# Design review of an antibody Fv against a bacterial gamma-glutamylcyclotransferase family protein

The target was a bacterial protein of the gamma-glutamylcyclotransferase family, possibly a single domain of it. The site lay across several strands and neighbouring loops, mixing hydrophobic and charged side chains.

Target sequence: MENQFLIFVYGTLRRSRGNHQLLKDAHYYGLGATKDRYAMYISGGYPYVTSSESRYQIVGELYGVDGETLEKLDKMEGHPHYYARKEVPVIVEAVEYSAWLYLRDPHGLLMATGDYNDAVHVK

Starting Fv: VH: QVQLVQSGAEVKKPGASVKVSCKASGYIDKLDYINWMRQAPGQGLEWMGWIIAYDGETKYADKFQGRVTFTLDTSISTAYMELSRLRSDDTAVYYCARIDILEPEANYWGQGTLVTVSS VL: DVVMTQSPLSLPVTLGQPASISCRSSQSLPPYNIKNTVHWYLQKPGQSPQLLIYKVSDRASGVPDRFSGSGSGTDFTLKISRVEAEDVGVYYCMQIWPGRRTFGQGTKLEIK

Structure prediction before any mutation:
């Protein structure tokens, strides 16, 4: 019953994005960033965050999810074949959490910032 | 070091509103939270809420929901707290603070602003 | 709502003697991988609060090592091994939760 896993989402799972409905039962912790630096690439409107480059912190949203939801997210992201997830430190409301982050090899164009919303139309 | 400088003391009548400013001496990072607290005379600290610079999202403590509004003007690095429908028990020193548990030297409190509400 | 209860509320101490302040949360932190989110502040007379201990046990810059913090779950403690005259003031614990912060009532430390 309790949300057992913390996941940090930076792309289409964010609020107002196409896949956010997959988090309908999740507990929202807030907006934040990864503690460490990564790089974000965009191809076809889809972000690719890699740990192979250290450029900027990744901006995203922290959610608590149950095991059923985590399994659905893993299937959507192709874990472990296409996306690996890794527990990383994230900062939300000046508090450090350990949360799952989906990582992938670079693909597409390098973002100037670690915020997916800078690449897409926002209101 | 970053400083938070607040506006001066205010004297108000019941039913009025007050707006306290909080100016940061340096840049406010878009993911920084500015918190507001108050302290009635002889009483403890009470958290009122926060605002984040990213998109101006706010969180208000339940006690103040509907009476308080936080805003942030990033162009002049200044946060504002407005409290409406003032009562005598709103008499307090109001503080803004940047609280960052990862960098203890970045934990800054403003000097406080005394708001006196008297009939 | 999370309530932080401090004990004692008034703490007269003889110079050079130890002091201990307790802080209890009405709820344990969530079971997630959350670092401890309890901080201690000292408010000296006529001043704004200043950070003393963060993340339960880490001393802020410039804080003497006679101050120490400990605790877990719902129970947290601040200790002063030898009270000095400059330690006078009101001590607050504070807990950060998602979307809120909660202060204890304060402990007024005075020299007997």
């Amino acid at each position: 019953m309790e949300n057992q896993f913390l996941i940090f989402v930076y792309g289409t799972l964010r609020r107002s994005r196409g896949n956010h409905q997959l988090l309908k039962d999740a507990h929202y912790y807030g907006l934040g960033a990864t503690k460490d630096r990564y790089a974000m690439y965009i191809s076809g409107g889809y972000p690719y965050v890699t740990s192979s480059e250290s450029r900027y912190q990744i901006v995203g949203e922290l959610y608590g999810v149950d095991g059923e939801t985590l399994e659905k997210l893993d299937k959507m992201e192709g874990h472990p074949h296409y996306y690996a997830r890794k527990e990383v430190p994230v900062i939300v409301e000046a508090v450090e959490y350990s949360a799952w982050l989906y990582l992938r090899d670079p693909h597409g164009l390098l973002m100037a910032t670690g915020d997916y919303n800078d690449a897409v139309h926002v209101k | 070091q970053v400083q938070l400088v607040q506006s001066g003391a205010e004297v108000k009548k019941p039913g009025a509103s007050v707006k306290v400013s909080c100016k940061a001496s340096g840049y406010i990072d878009k993911l920084d939270y500015i918190n507001w607290m108050r302290q009635a005379p002889g009483q403890g600290l009470e958290w009122m809420g926060w605002i984040i610079a990213y998109d101006g999202e706010t969180k208000y403590a339940d006690k103040f929901q509907g009476r308080v509004t936080f805003t942030l003007d990033t162009s002049i690095s200044t946060a504002y707290m407005e409290l409406s429908r003032l009562r005598s028990d709103d008499t307090a020193v109001y503080y803004c603070a940047r609280i960052d548990i990862l960098e203890p030297e970045a934990n800054y409190w403003g000097q406080g602003t005394l708001v006196t509400v008297s009939s | 709502d999370v309530v932080m209860t401090q004990s004692p509320l008034s703490l007269p101490v003889t110079l050079g003697q130890p002091a201990s302040i307790s802080c209890r949360s009405s709820q344990s932190l969530p079971p997630y991988n959350i670092k401890n989110t309890v901080h201690w502040y000292l408010q000296k007379p006529g001043q704004s609060p200043q950070l003393l201990i963060y993340k339960v046990s880490d001393r802020a810059s410039g804080v003497p090592d006679r101050f120490s913090g400990s605790g877990s779950g719902t129970d947290f403690t601040l200790k002063i091994s030898r009270v000095e005259a400059e330690d006078v003031g009101v001590y607050y614990c504070m807990q950060i939760w998602p979307g809120r912060r909660t202060f204890g009532q304060g402990t007024k430390l005075e020299i007997k």

Numbering runs sequentially along each chain. Initially, heavy-chain CDR-H1 and CDR-H2 met target Arg14, Arg15, Leu31 and Asp115, while CDR-H3 and the light-chain loops covered the target stretch from Ile91 to Ser98. All structures and binding effects described here were computed, and none was tested experimentally.

1. The first variant changed heavy-chain proline 104 to serine, at a CDR-H3 position with no consistent target contact. It scored level with the parent sequence and was not kept. Serine made no lasting contact either, which probably explained the indifference.

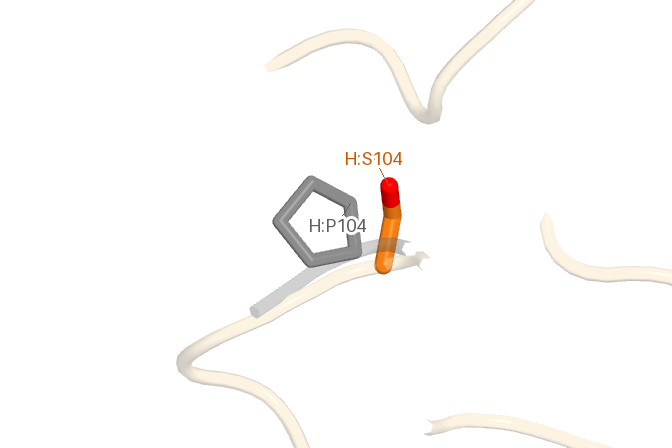
Heavy-chain proline 104 to serine, with the old side chain gray and the new one orange; target residues, blue in other close-ups, are too distant to appear. The close-ups each come from a single predicted structure, whose polar contacts are dashed; the text goes by what most predictions agree on, which may be fewer bonds.

2. Three heavy-chain mutations came together: tryptophan 50 to arginine, tyrosine 54 to phenylalanine and isoleucine 101 to tyrosine. Trp50 had rested against target Glu93, and Ile101 against target Ala94 and Val95. Tyr54, in CDR-H2, had hydrogen-bonded to target Arg14 and Asp115 while covering Leu31 and Val59. The variant was predicted to bind far worse, and no reliable complex emerged. Losing the tyrosine hydroxyl was one plausible cause, though it was not isolated.

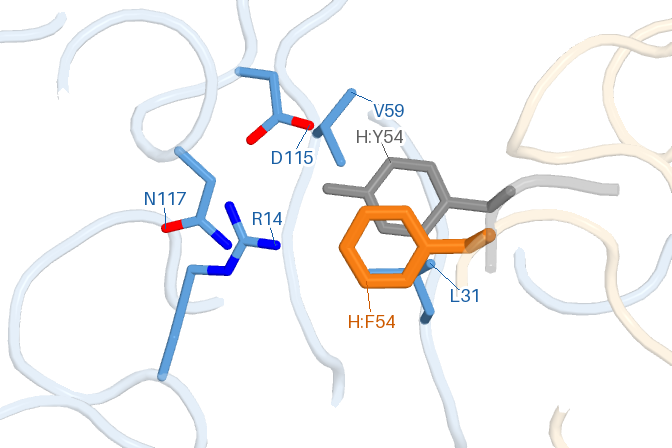
Heavy-chain tyrosine 54 to phenylalanine, with target Arg14, Leu31, Val59, Asp115 and Asn117.

3. This variant combined heavy-chain isoleucine 99 to glutamine with light-chain lysine 35 to phenylalanine and proline 98 to alanine. Ile99 had grazed target Ala94, while Lys35 and Pro98 had lain against target Glu96 and Tyr29, respectively. Predicted affinity decreased sharply. The Fv could not be placed with confidence, perhaps because it had lost a positive charge near a glutamate or a proline that stiffened CDR-L3.

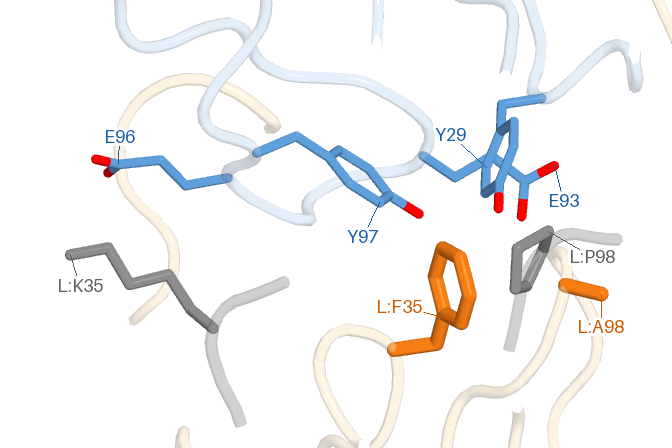
Light-chain lysine 35 to phenylalanine and proline 98 to alanine, overlaid on the parent pose beside target Tyr29, Glu93, Glu96 and Tyr97.

4. Heavy-chain tyrosine 54 to glutamine accompanied light-chain proline 30 to phenylalanine and tyrosine 32 to leucine. Tyr54 had bridged target Arg14 and Asp115. In CDR-L1, Pro30 had brushed target Tyr29, and Tyr32 had contacted target Asn3, Gln4, Leu6 and Tyr29. The variant scored far below the parent sequence, and its binding geometry was uncertain. Glutamine can hydrogen-bond but lacks a ring for packing, although the light-chain mutations may also have mattered.

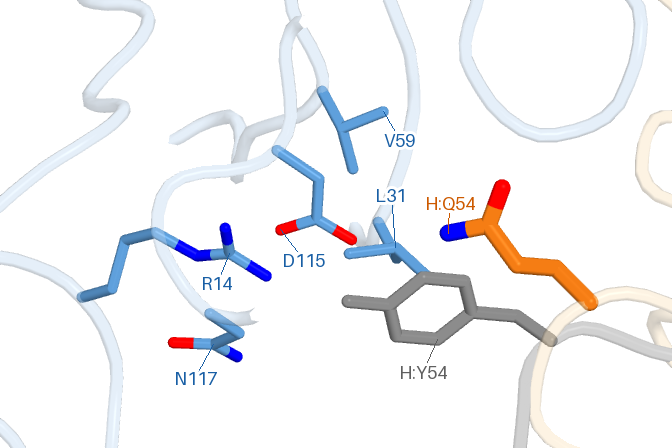
Heavy-chain tyrosine 54 to glutamine, overlaid on the parent pose near target Arg14, Leu31, Val59 and Asp115.

5. Heavy-chain leucine 102 to valine shortened a CDR-H3 side chain that had touched target Ile91. Predicted affinity was essentially unchanged, and the parent sequence stayed. Valine met target Val95 instead, while heavy-chain Ile101 lost target Ala94 and light-chain Tyr32 lost target Gln4. The new hydrophobic contact apparently offset the losses.

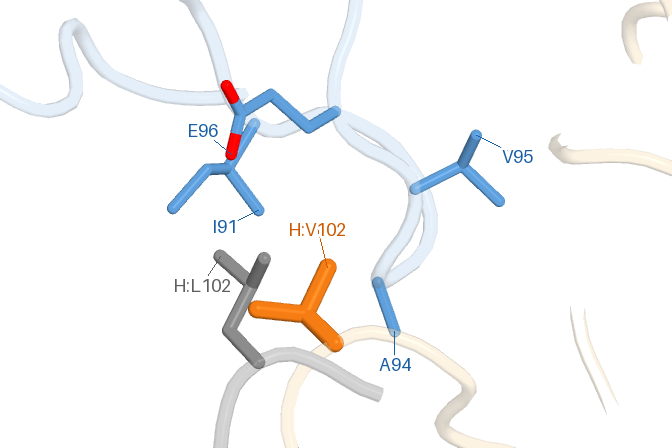
Heavy-chain leucine 102 to valine, with target Ile91, Ala94, Val95 and Glu96.

6. Heavy-chain tyrosine 54 to isoleucine was tried alone, at the position linking target Arg14 and Asp115 with Leu31 and Val59. The predicted effect was strongly negative, leaving no dependable pose. Hydrophobic bulk alone seemed insufficient where tyrosine had supplied both a flat ring and hydrogen bonds.

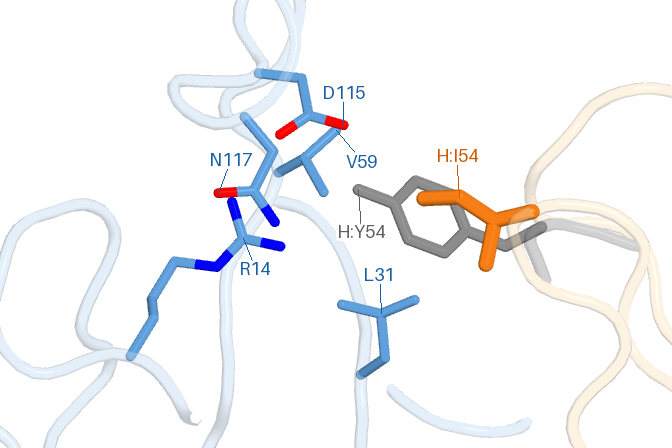
Heavy-chain tyrosine 54 to isoleucine, with target Arg14, Leu31, Val59 and Asp115.

7. Heavy-chain lysine 30 to asparagine and leucine 102 to histidine were joined by light-chain glycine 99 to tyrosine. Lys30 had formed a salt bridge with target Asp115, Leu102 had touched target Ile91, and the Gly99 backbone had hydrogen-bonded to target Glu93. The variant was far inferior by the score. Without a trustworthy complex, lost charge pairing, poorer hydrophobic packing and crowding near Glu93 all remained possible causes.

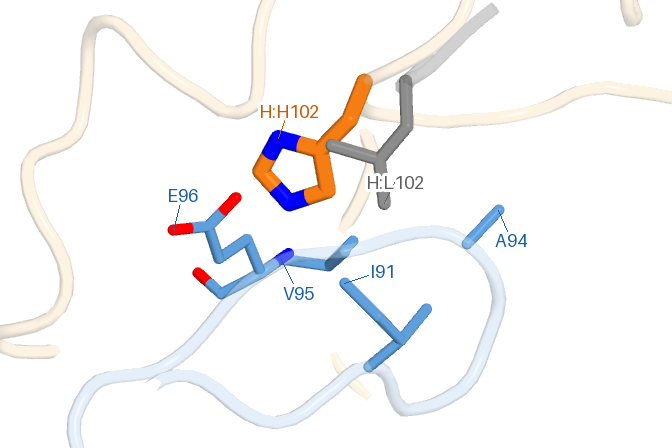
Heavy-chain leucine 102 to histidine, overlaid on the parent pose beside target Ile91, Ala94, Val95 and Glu96.

8. The heavy-chain mutations here were lysine 30 to arginine, isoleucine 52 to leucine and isoleucine 101 to leucine. Lys30 had paired with target Asp115, Ile52 had scarcely reached target Leu31, and Ile101 had covered target Ala94 and Val95. Predicted affinity increased, and this variant became the parent sequence. Arg30 formed salt bridges with both target Asp115 and Asp118, and Leu52 settled against target Leu31, whereas Leu101 only skimmed Ala94. Arginine's broader charged group and the closer fit of Leu52 were plausible contributors, but neither was tested alone.

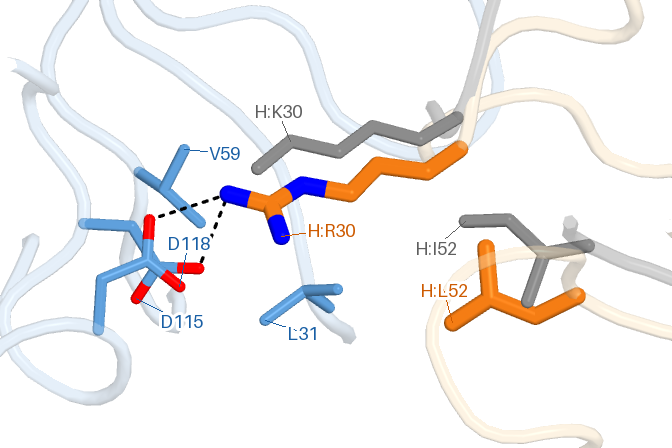
Heavy-chain lysine 30 to arginine and isoleucine 52 to leucine, with target Leu31, Val59, Asp115 and Asp118.

9. Light-chain isoleucine 96 to histidine altered a CDR-L3 residue that had rested on target Val95. The variant was predicted to bind worse and was dropped. Histidine still touched Val95 but gained no hydrogen bond, so its polarity probably went uncompensated.

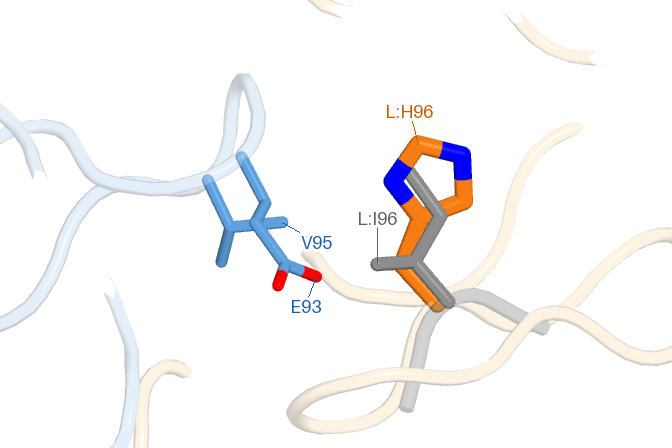
Light-chain isoleucine 96 to histidine, with target Glu93 and Val95.

10. Heavy-chain tyrosine 54 to valine came with light-chain proline 31 to valine and arginine 101 to histidine. Tyr54 had hydrogen-bonded to target Arg14, Asp115 and Asn117, Pro31 had lacked a stable contact, and Arg101 had held both the backbone and carboxylate of target Glu93. The result was far below the parent sequence by the score, with no convincing pose. Disturbing two polar anchors at once was a likely reason.

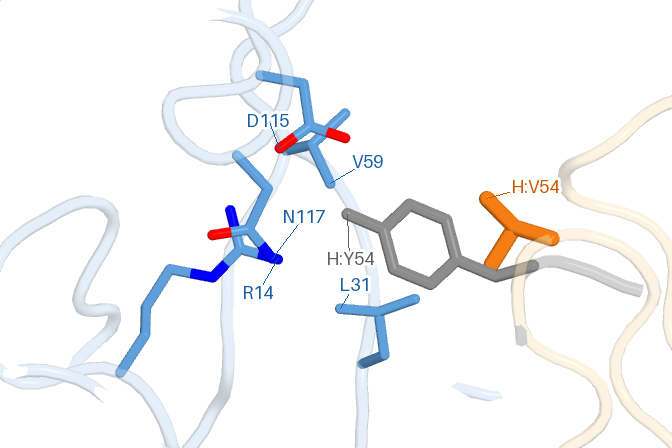
Heavy-chain tyrosine 54 to valine, overlaid on the parent pose near target Arg14, Leu31, Asp115 and Asn117.

11. Heavy-chain leucine 102 to phenylalanine was combined with light-chain valine 38 to leucine and isoleucine 96 to histidine. Leu102 had contacted target Ile91 and Ile96 target Val95, while Val38 had no regular partner. The predicted effect was positive, and all three were carried forward. Phe102 spanned target Ala33, Gln57 and Ile91. His96 kept Val95 and now hydrogen-bonded to the backbone and side chain of target Glu93, while Leu38 stayed unengaged. Heavy-chain Leu101 also gained target Ile91 and Val92, and heavy-chain Pro104 gained target Ala94. Since histidine alone had been unfavorable, the accompanying mutations may have shifted the fit enough to satisfy its polar ring.

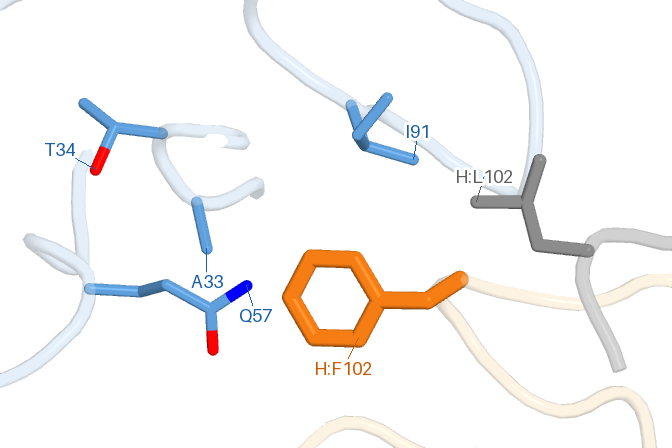
Heavy-chain leucine 102 to phenylalanine, with the old binder overlaid on the new pose beside target Ala33, Thr34, Gln57 and Ile91.

12. Light-chain tryptophan 97 to arginine changed a CDR-L3 residue in marginal contact with target Glu93. The variant scored above the parent sequence and replaced it. Arginine was just as peripheral. Light-chain Pro98 gained target Glu93, heavy-chain Leu101 exchanged target Ile91 for Gly32, and heavy-chain Leu31 lost target Leu31 and Val59. These contacts did not clearly explain the gain, though longer-range attraction to Glu93 may have helped.

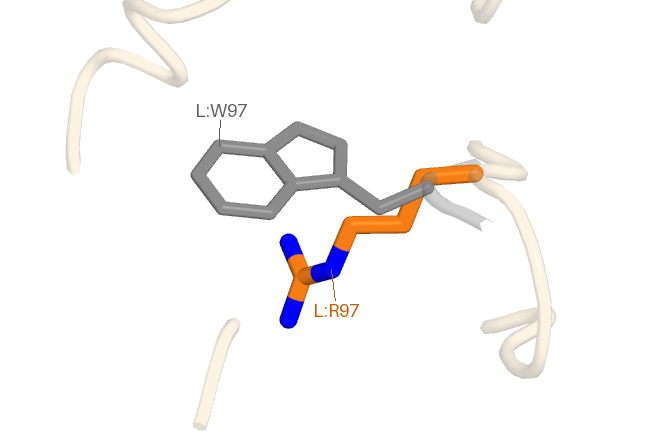
Light-chain tryptophan 97 to arginine, with no target residue near enough to be drawn.

13. This variant carried heavy-chain proline 104 to serine and alanine 106 to leucine, plus light-chain proline 30 to valine. Only Pro104 had a steady partner, target Ala94. Predicted affinity decreased, so the parent sequence was retained. Ser104 hardly reached Ala94, and light-chain Tyr32 lost target Tyr97. The serine, neutral in variant 1, may have become costly once proline had a contact to lose, but the other mutations could also have been responsible.

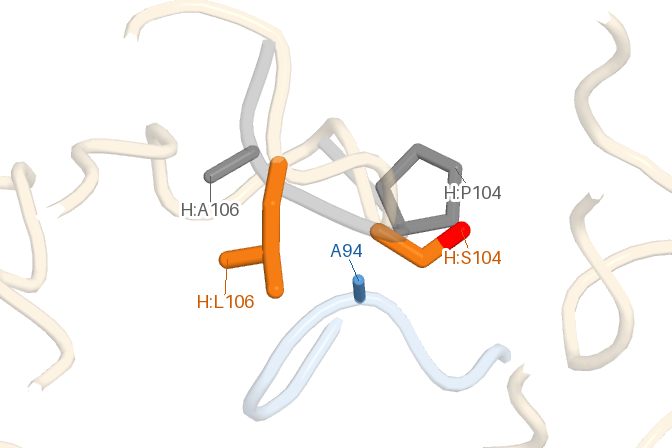
Heavy-chain proline 104 to serine and alanine 106 to leucine, with target Ala94.

14. Heavy-chain tryptophan 50 to tyrosine and leucine 101 to tryptophan were paired with light-chain tyrosine 32 to leucine. Trp50 had hydrogen-bonded to target Glu93, and Tyr32 had leaned on target Tyr97. Leu101 had fitted against target Gly32 and Val92, with a backbone hydrogen bond to Ala94. The variant was predicted to bind much worse and was discarded. Tyr50 preserved the Glu93 contacts, Trp101 kept the backbone bond but moved to target Val95, and Leu32 met target Leu6. Light-chain Pro98 lost target Val92 and Glu93. Despite some new contacts elsewhere, the bulky tryptophan or the missing light-chain ring may have disrupted packing around this target loop.

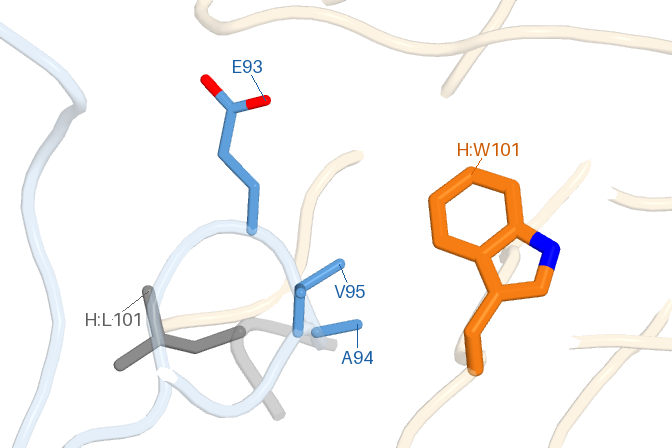
Heavy-chain leucine 101 to tryptophan, with the old binder overlaid on the new pose beside target Glu93, Ala94 and Val95.

Variant 12 was the best overall, far superior to the start by the score and with a confidently modelled interface. It carried heavy-chain Arg30, Leu52, Leu101 and Phe102, and light-chain Leu38, His96 and Arg97.

Final Fv: VH: QVQLVQSGAEVKKPGASVKVSCKASGYIDRLDYINWMRQAPGQGLEWMGWILAYDGETKYADKFQGRVTFTLDTSISTAYMELSRLRSDDTAVYYCARIDLFEPEANYWGQGTLVTVSS VL: DVVMTQSPLSLPVTLGQPASISCRSSQSLPPYNIKNTLHWYLQKPGQSPQLLIYKVSDRASGVPDRFSGSGSGTDFTLKISRVEAEDVGVYYCMQHRPGRRTFGQGTKLEIK

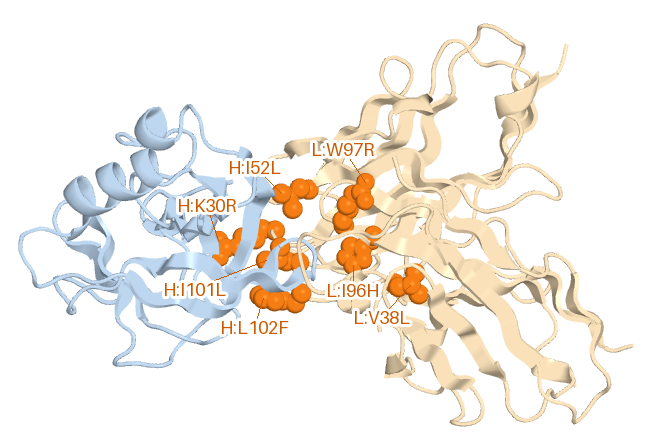
The final complex, with the target pale blue, the binder pale orange and side chains that differ from the start as orange spheres.

The predictions favored a binder that held two patches. Around target Asp115, the clearest requirement was heavy-chain Tyr54, offering a ring for target Leu31 and Val59 and hydrogen bonds to nearby polar residues. Every variant replacing it scored far lower, although only isoleucine was tested alone. Beside it, a long cationic side chain at heavy-chain 30 and leucine at 52 were favored as part of a group.

Around target Glu93, the preferred design supplied hydrogen bonds from heavy-chain Trp50, light-chain His96 and the light-chain Gly99 backbone, with a salt bridge from light-chain Arg101. Arginine was also preferred to tryptophan at light-chain 97. Heavy-chain Leu101, Phe102 and Pro104 and light-chain Pro98 covered the surrounding hydrophobic surface. The predictions argued against introducing light-chain His96 without a polar partner and, less certainly because those mutations came in groups, against removing the charged anchors or placing large aromatics at heavy-chain 101 or light-chain 99.